Mutating a nanobody against a Nocardia WXG100 protein

The target was a WXG100 family type VII secretion target from Nocardia: MGSRTREGYPIPADKNPFGLSAELIFPYDQAATLVTAAQRVGNTAVRGQVELIRKMLGNPNDVSTVLGAWQTAISELTMSIDGSDDGNGLTTARASVNARWNGSAKDAAVAYLDQLLEMTPAQRTVMKEITDQINNFSALVTQNYATAIVHITKYAAIVAELSGGLLEEIREALTLDGGSIETKILEALGQFMEETGKVIESVITYKNNLAGTMDAIITRAGEIAVPAAIAPDALDTTGWQPRNPTGPGWGSPS

The starting nanobody, numbered sequentially like the target, was: QVQLVESGGGLVQAGGSLRLSCAASRRTFIGAEMAWFRQAPGKEREFVAKISYSGRYKTYGDSVKGRFTISRDNAEYLVYLQMDSLKPEDTAVYYCAAKRYVLSGGRFSPDNYWGQGTQVTVSS

All structures and effects on binding described here are computed estimates, and none has been tested by experiment.

The first mutant, S54Y/Y57V/R107F, came out behind the starting design in the prediction. In the binder's CDR2, S54 had hydrogen-bonded to target E76, and Y57 had rested against target M79, S80 and S84. In CDR3, R107 had hydrogen-bonded to target N136. The mutant could not be placed reliably on the target. Losing the polar side chains at 54 and 107 was a plausible cause, but no single mutation could be blamed.

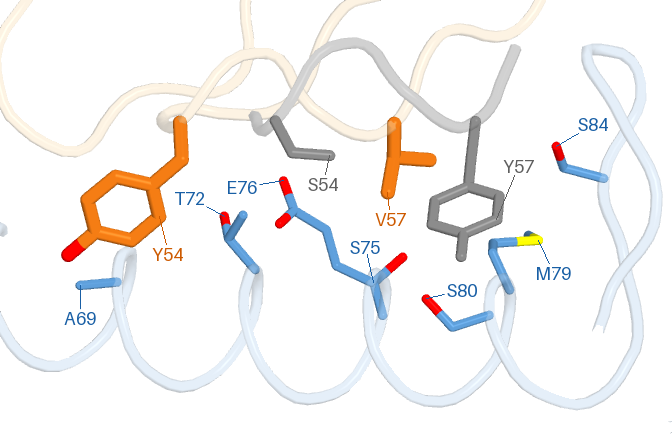
Y57V and S54Y near target E76, M79, S80 and S84, with old side chains in gray, new ones in orange and target residues in blue. Dashes in these pictures mark polar contacts in a single prediction; the discussion ignores those that don't recur across predictions.

T59Y, in CDR2, left the prediction about level. Threonine had only grazed target D85, whereas the longer tyrosine lay against target M79 and S84 and hydrogen-bonded to the backbone of G83. Binder S52 also shifted its packing from target E76 to M79. The added contacts brought no net benefit, and the starting design remained the incumbent, the best so far.

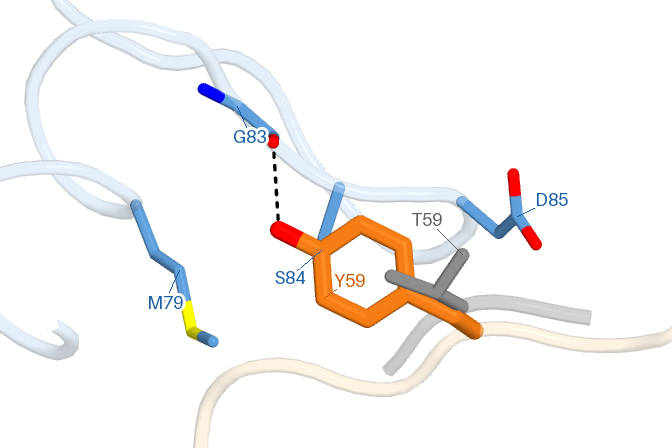
T59Y beside target M79, G83, S84 and D85.

Y101S fell behind in the prediction. This CDR3 tyrosine had lain along a target helix, covering L67, G68 and Q71 and hydrogen-bonding to Q71, while its backbone bonded to S64. With serine, the model found no dependable binding arrangement, suggesting that the site needed the broad surface of a ring.

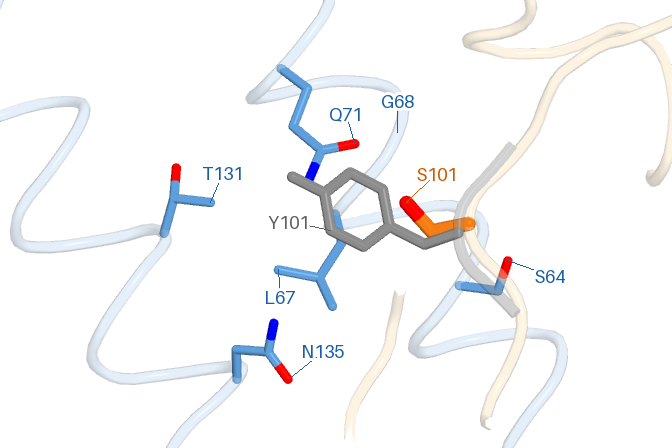
Y101S with target S64, L67, G68 and Q71.

The pair Y57G/T59Y came out ahead in the prediction and became the incumbent. Glycine gave up most of the contact that binder Y57 had made with target M79, S80 and S84. In its place, binder Y59 settled against S84 and binder R56 against M79, although binder S52 and Y53 each lost contact with target E76. Since T59Y alone had been neutral, Y57G apparently mattered, by itself or in combination. Removing one ring may have made room for the other or let the loop relax.

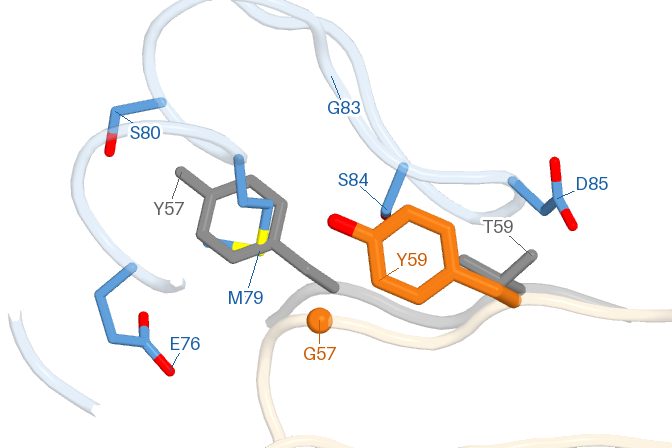
Y57G and T59Y near target M79, G83, S84 and D85.

With R107I, the design came out behind in the prediction. Arginine had hydrogen-bonded to target N136 and leaned on A139, and the isoleucine mutant had no trustworthy modeled pose. Like the phenylalanine tried earlier, isoleucine cannot make a side-chain hydrogen bond, so this position probably called for a long, polar residue.

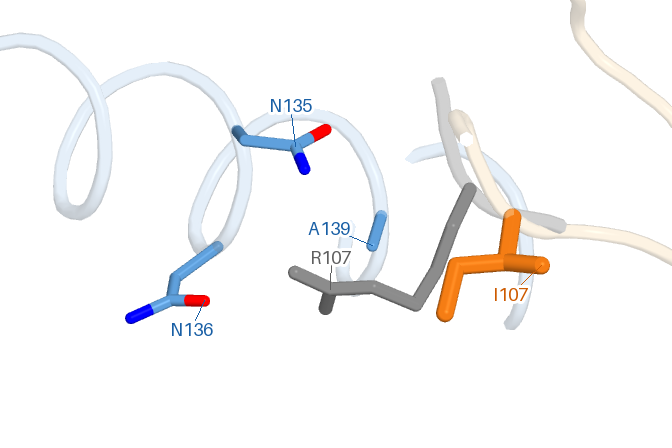
R107I facing target N135, N136 and A139.

G106M moved ahead in the prediction and was carried forward. The CDR3 glycine had only skimmed target S138, A139 and T142. Methionine reached across target L24, T142, Q143 and A146. Its flexible, nonpolar side chain suited the leucine, the alanine and the carbon-rich parts of the two polar residues, and the gain likely came from covering a patch that glycine had left open.

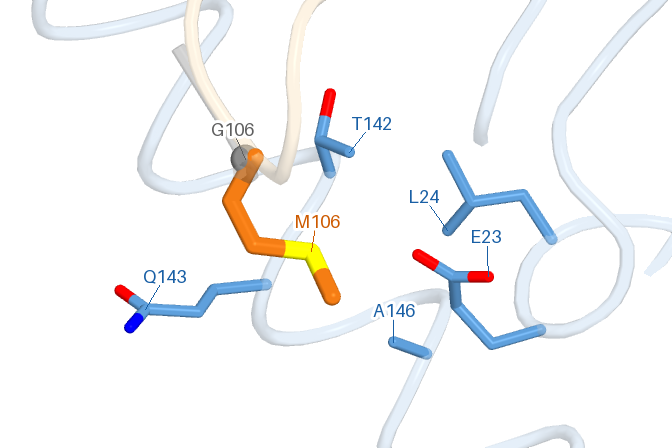
G106M among target L24, T142, Q143 and A146.

R27P, in CDR1, made no appreciable difference to the prediction and was not kept. Arginine had rested on target N61 and hydrogen-bonded to it, while proline hardly reached it. That contact seemed to be worth little, as is common for polar contacts exposed to water.

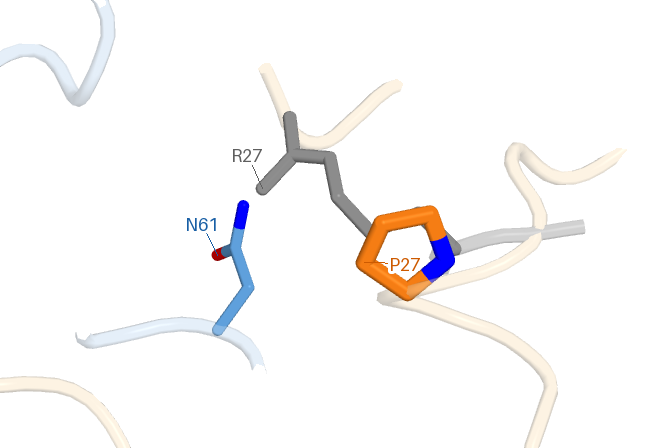
R27P next to target N61.

A32S also finished about even with the incumbent in the prediction and was set aside. Neither alanine nor serine held a consistent contact with the target from this CDR1 position. Binder R27 stopped packing against target N61, again at no evident cost.

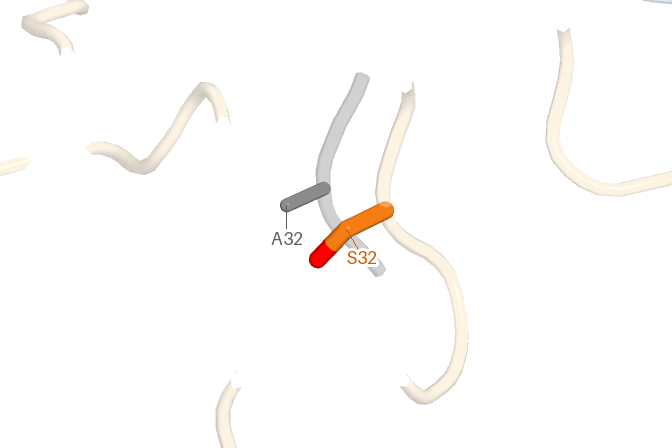
A32S, with no target residue close enough to be drawn.

Y101L came out behind in the prediction. Leucine preserved the backbone hydrogen bond to target S64 and the packing against L67 and Q71, so the local contacts did not explain the result. Elsewhere, binder L103 gained contact with target P60, but binder R27 lost its packing on N61, and binder G31 and S54 lost their backbone hydrogen bonds to target T72 and E76. The flat ring may have helped seat the whole nanobody in a way that neither leucine nor serine could.

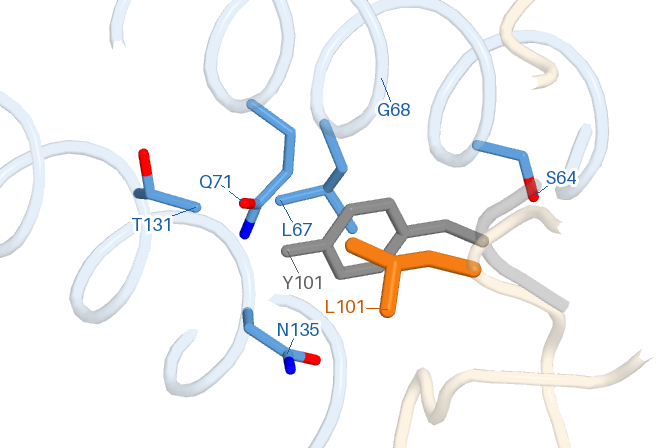
Y101L against target S64, L67, G68 and Q71.

Y101L/L103I landed far behind in the prediction, with no convincing model of the complex. Binder L103, in CDR3, had made only glancing contact with target L20, L24 and T142. The result was poorer than for Y101L alone, perhaps because isoleucine, which branches next to the backbone, distorted a loop already missing its tyrosine. L103I was not tried by itself.

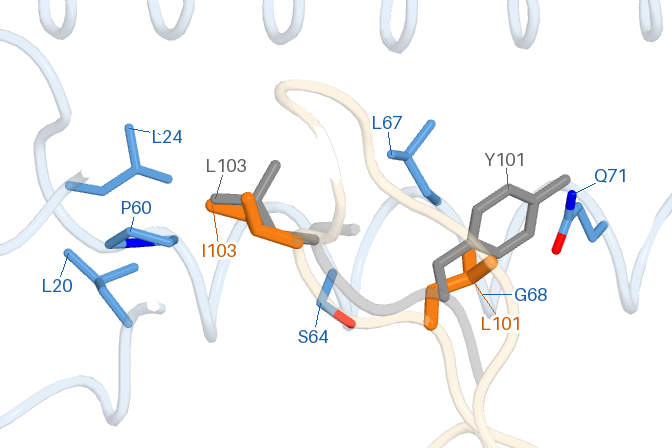
Y101L and L103I near target L20, L24, P60, L67 and Q71.

G31T/S54R/F108D came out far behind in the prediction. Binder G31 had made a backbone hydrogen bond to target T72, S54 had bonded to E76, and F108 had filled a site lined by target P60, V63, S64, L67 and S138. The mutant's position on the target was left uncertain. Aspartate may have brought a charge into a partly nonpolar site, and arginine may have been too long to replace serine despite the opposite charge on E76. Their effects could not be separated.

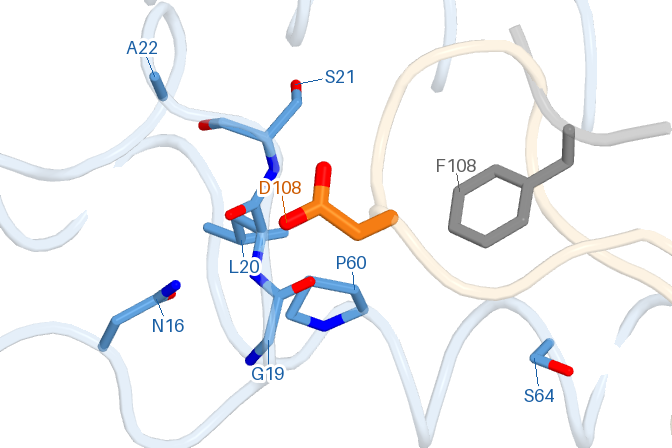
F108D, with the mutant laid onto the earlier design's pose, near target L20, S21, P60 and S64.

For R27K, the prediction was essentially unchanged, and arginine stayed. Lysine retained the positive charge but lost the hydrogen bond to target N61 and only brushed that residue. With proline and lysine both tolerated, binder position 27 appeared to contribute little.

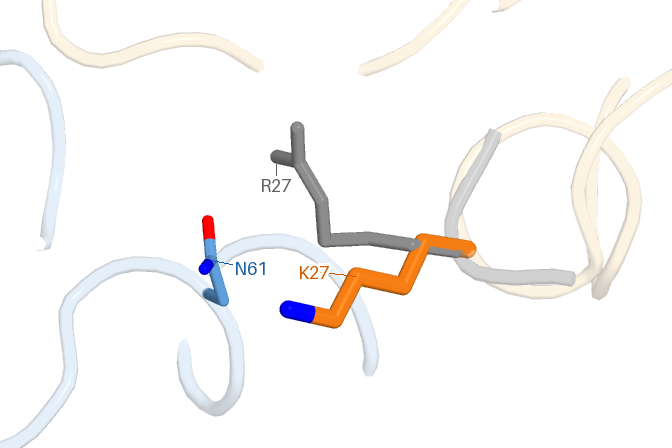
R27K beside target N61.

I30G/G31T/F108Q came out ahead in the prediction and replaced the incumbent. Binder position 30 had no lasting target contact before or after. T31 kept the backbone hydrogen bond to target T72 and added packing against it. Q108 still lay against target V63, S64 and L67 and kept the backbone bond to N135, while its amide formed new hydrogen bonds to S64 and the backbone of P60. Unlike aspartate, glutamine is uncharged and its side chain can donate hydrogen bonds, which may have suited this mixed site.

Elsewhere, binder Y53 and Y59 gained hydrogen bonds to target E76 and G83, and binder Y101 packed against target S64, while binder R100 lost its bond to S64. The credit belonged to the mutations as a set, although G31T was evidently compatible with a favorable design.

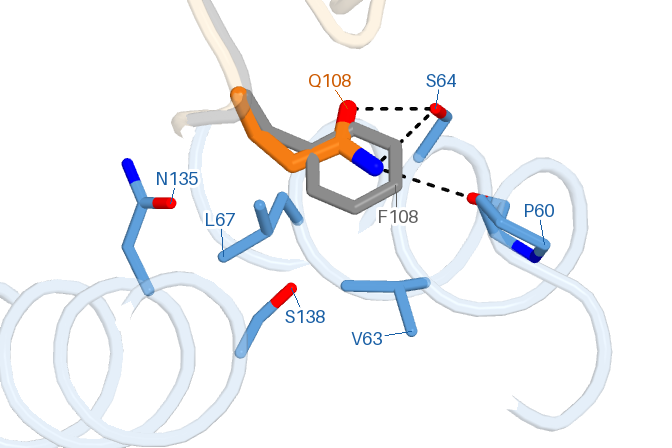
F108Q with target P60, V63, S64, L67 and N135.

The prediction put A32S/D111K ahead, making it the new incumbent. Binder S32 just reached target T72, and position 111 in CDR3 had no stable target contact as either aspartate or lysine, so direct contacts offered little explanation. A32S had been neutral in an earlier background, which hinted at a role for D111K, possibly through loop shape or attraction to a target rich in acidic residues. That mutation was never tested alone, however.

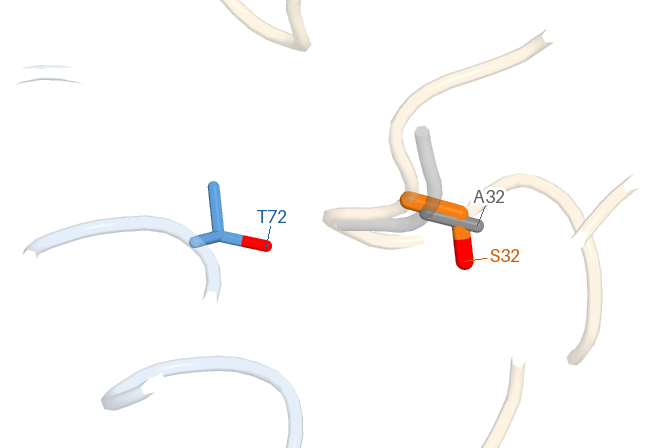
A32S near target T72.

G105S/N112T, both in CDR3, roughly tied with the incumbent in the prediction and was not adopted. Serine gave up glycine's faint contact with target L24 and T142, and position 112 stayed off the interface. Binder Y59 lost its hydrogen bond to the backbone of target G83, which suggested that this bond was not essential.

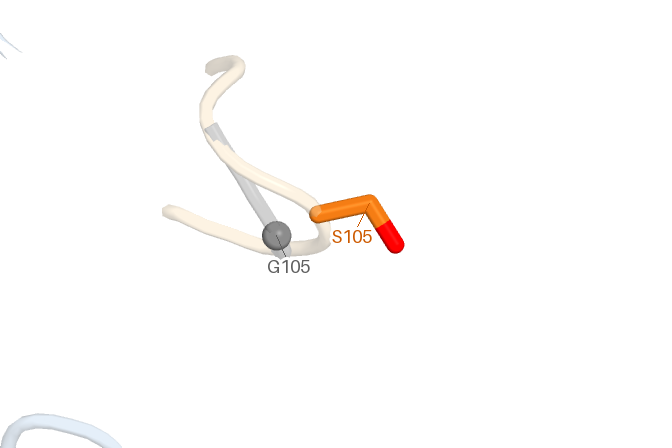
G105S, with no target residue near enough to be shown.

Q108H came out neither ahead nor behind in the prediction, so glutamine was retained. Histidine reproduced its packing on target V63, S64 and L67 and its hydrogen bonds to P60, S64 and N135, and added a bond to S138. Binder L103 gained contact with target L24, while binder Y101 lost contact with G68. The two side chains seemed to do much the same job.

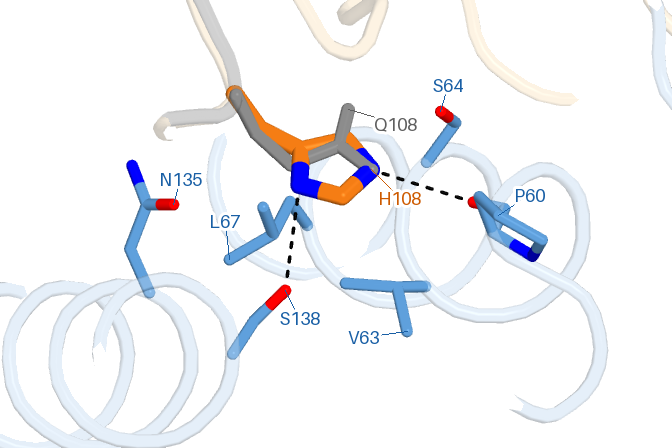
Q108H with target P60, V63, S64, L67, N135 and S138.

The best design overall carried I30G/G31T/A32S/Y57G/T59Y/G106M/F108Q/D111K. It came out far ahead of the start in the prediction, with a confidently modeled interface. Its sequence was: QVQLVESGGGLVQAGGSLRLSCAASRRTFGTSEMAWFRQAPGKEREFVAKISYSGRGKYYGDSVKGRFTISRDNAEYLVYLQMDSLKPEDTAVYYCAAKRYVLSGMRQSPKNYWGQGTQVTVSS

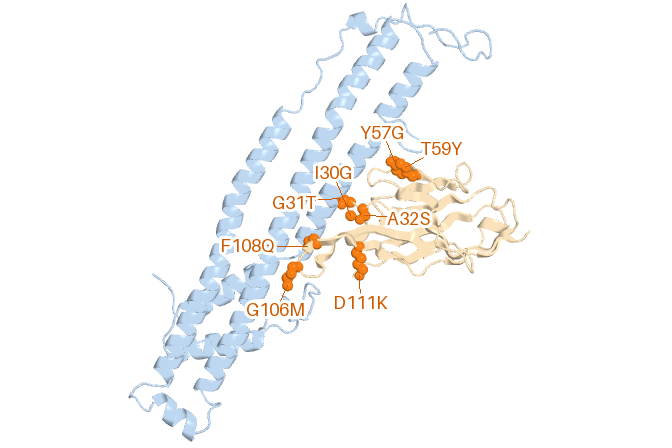
The whole final complex, with the target in pale blue, the binder in pale orange and the side chains that differ from the start as orange spheres.

Against this target, the predictions favored a CDR3 that combined packing with well-placed polar groups. They supported tyrosine at binder position 101 along target L67, G68 and Q71, methionine at 106 over target L24, T142 and A146, and arginine at 107 reaching target N136. At 108, glutamine or histidine could pack against target V63 and L67 while hydrogen-bonding to P60 and S64.

Outside CDR3, the favored design held target T72 with binder T31 and target E76 with binder S52, Y53 and S54. It paired glycine at 57 with tyrosine at 59 beside target S84, and met the acidic target loop at D85 and D86 with binder K58, Y60 and K65, which were never varied. Position 27 tolerated change. The predictions argued against serine or leucine at 101 and isoleucine at 107. Large residues at 54, phenylalanine at 107, isoleucine at 103 and aspartate at 108 also warranted caution, though they were seen only in combinations that came out behind.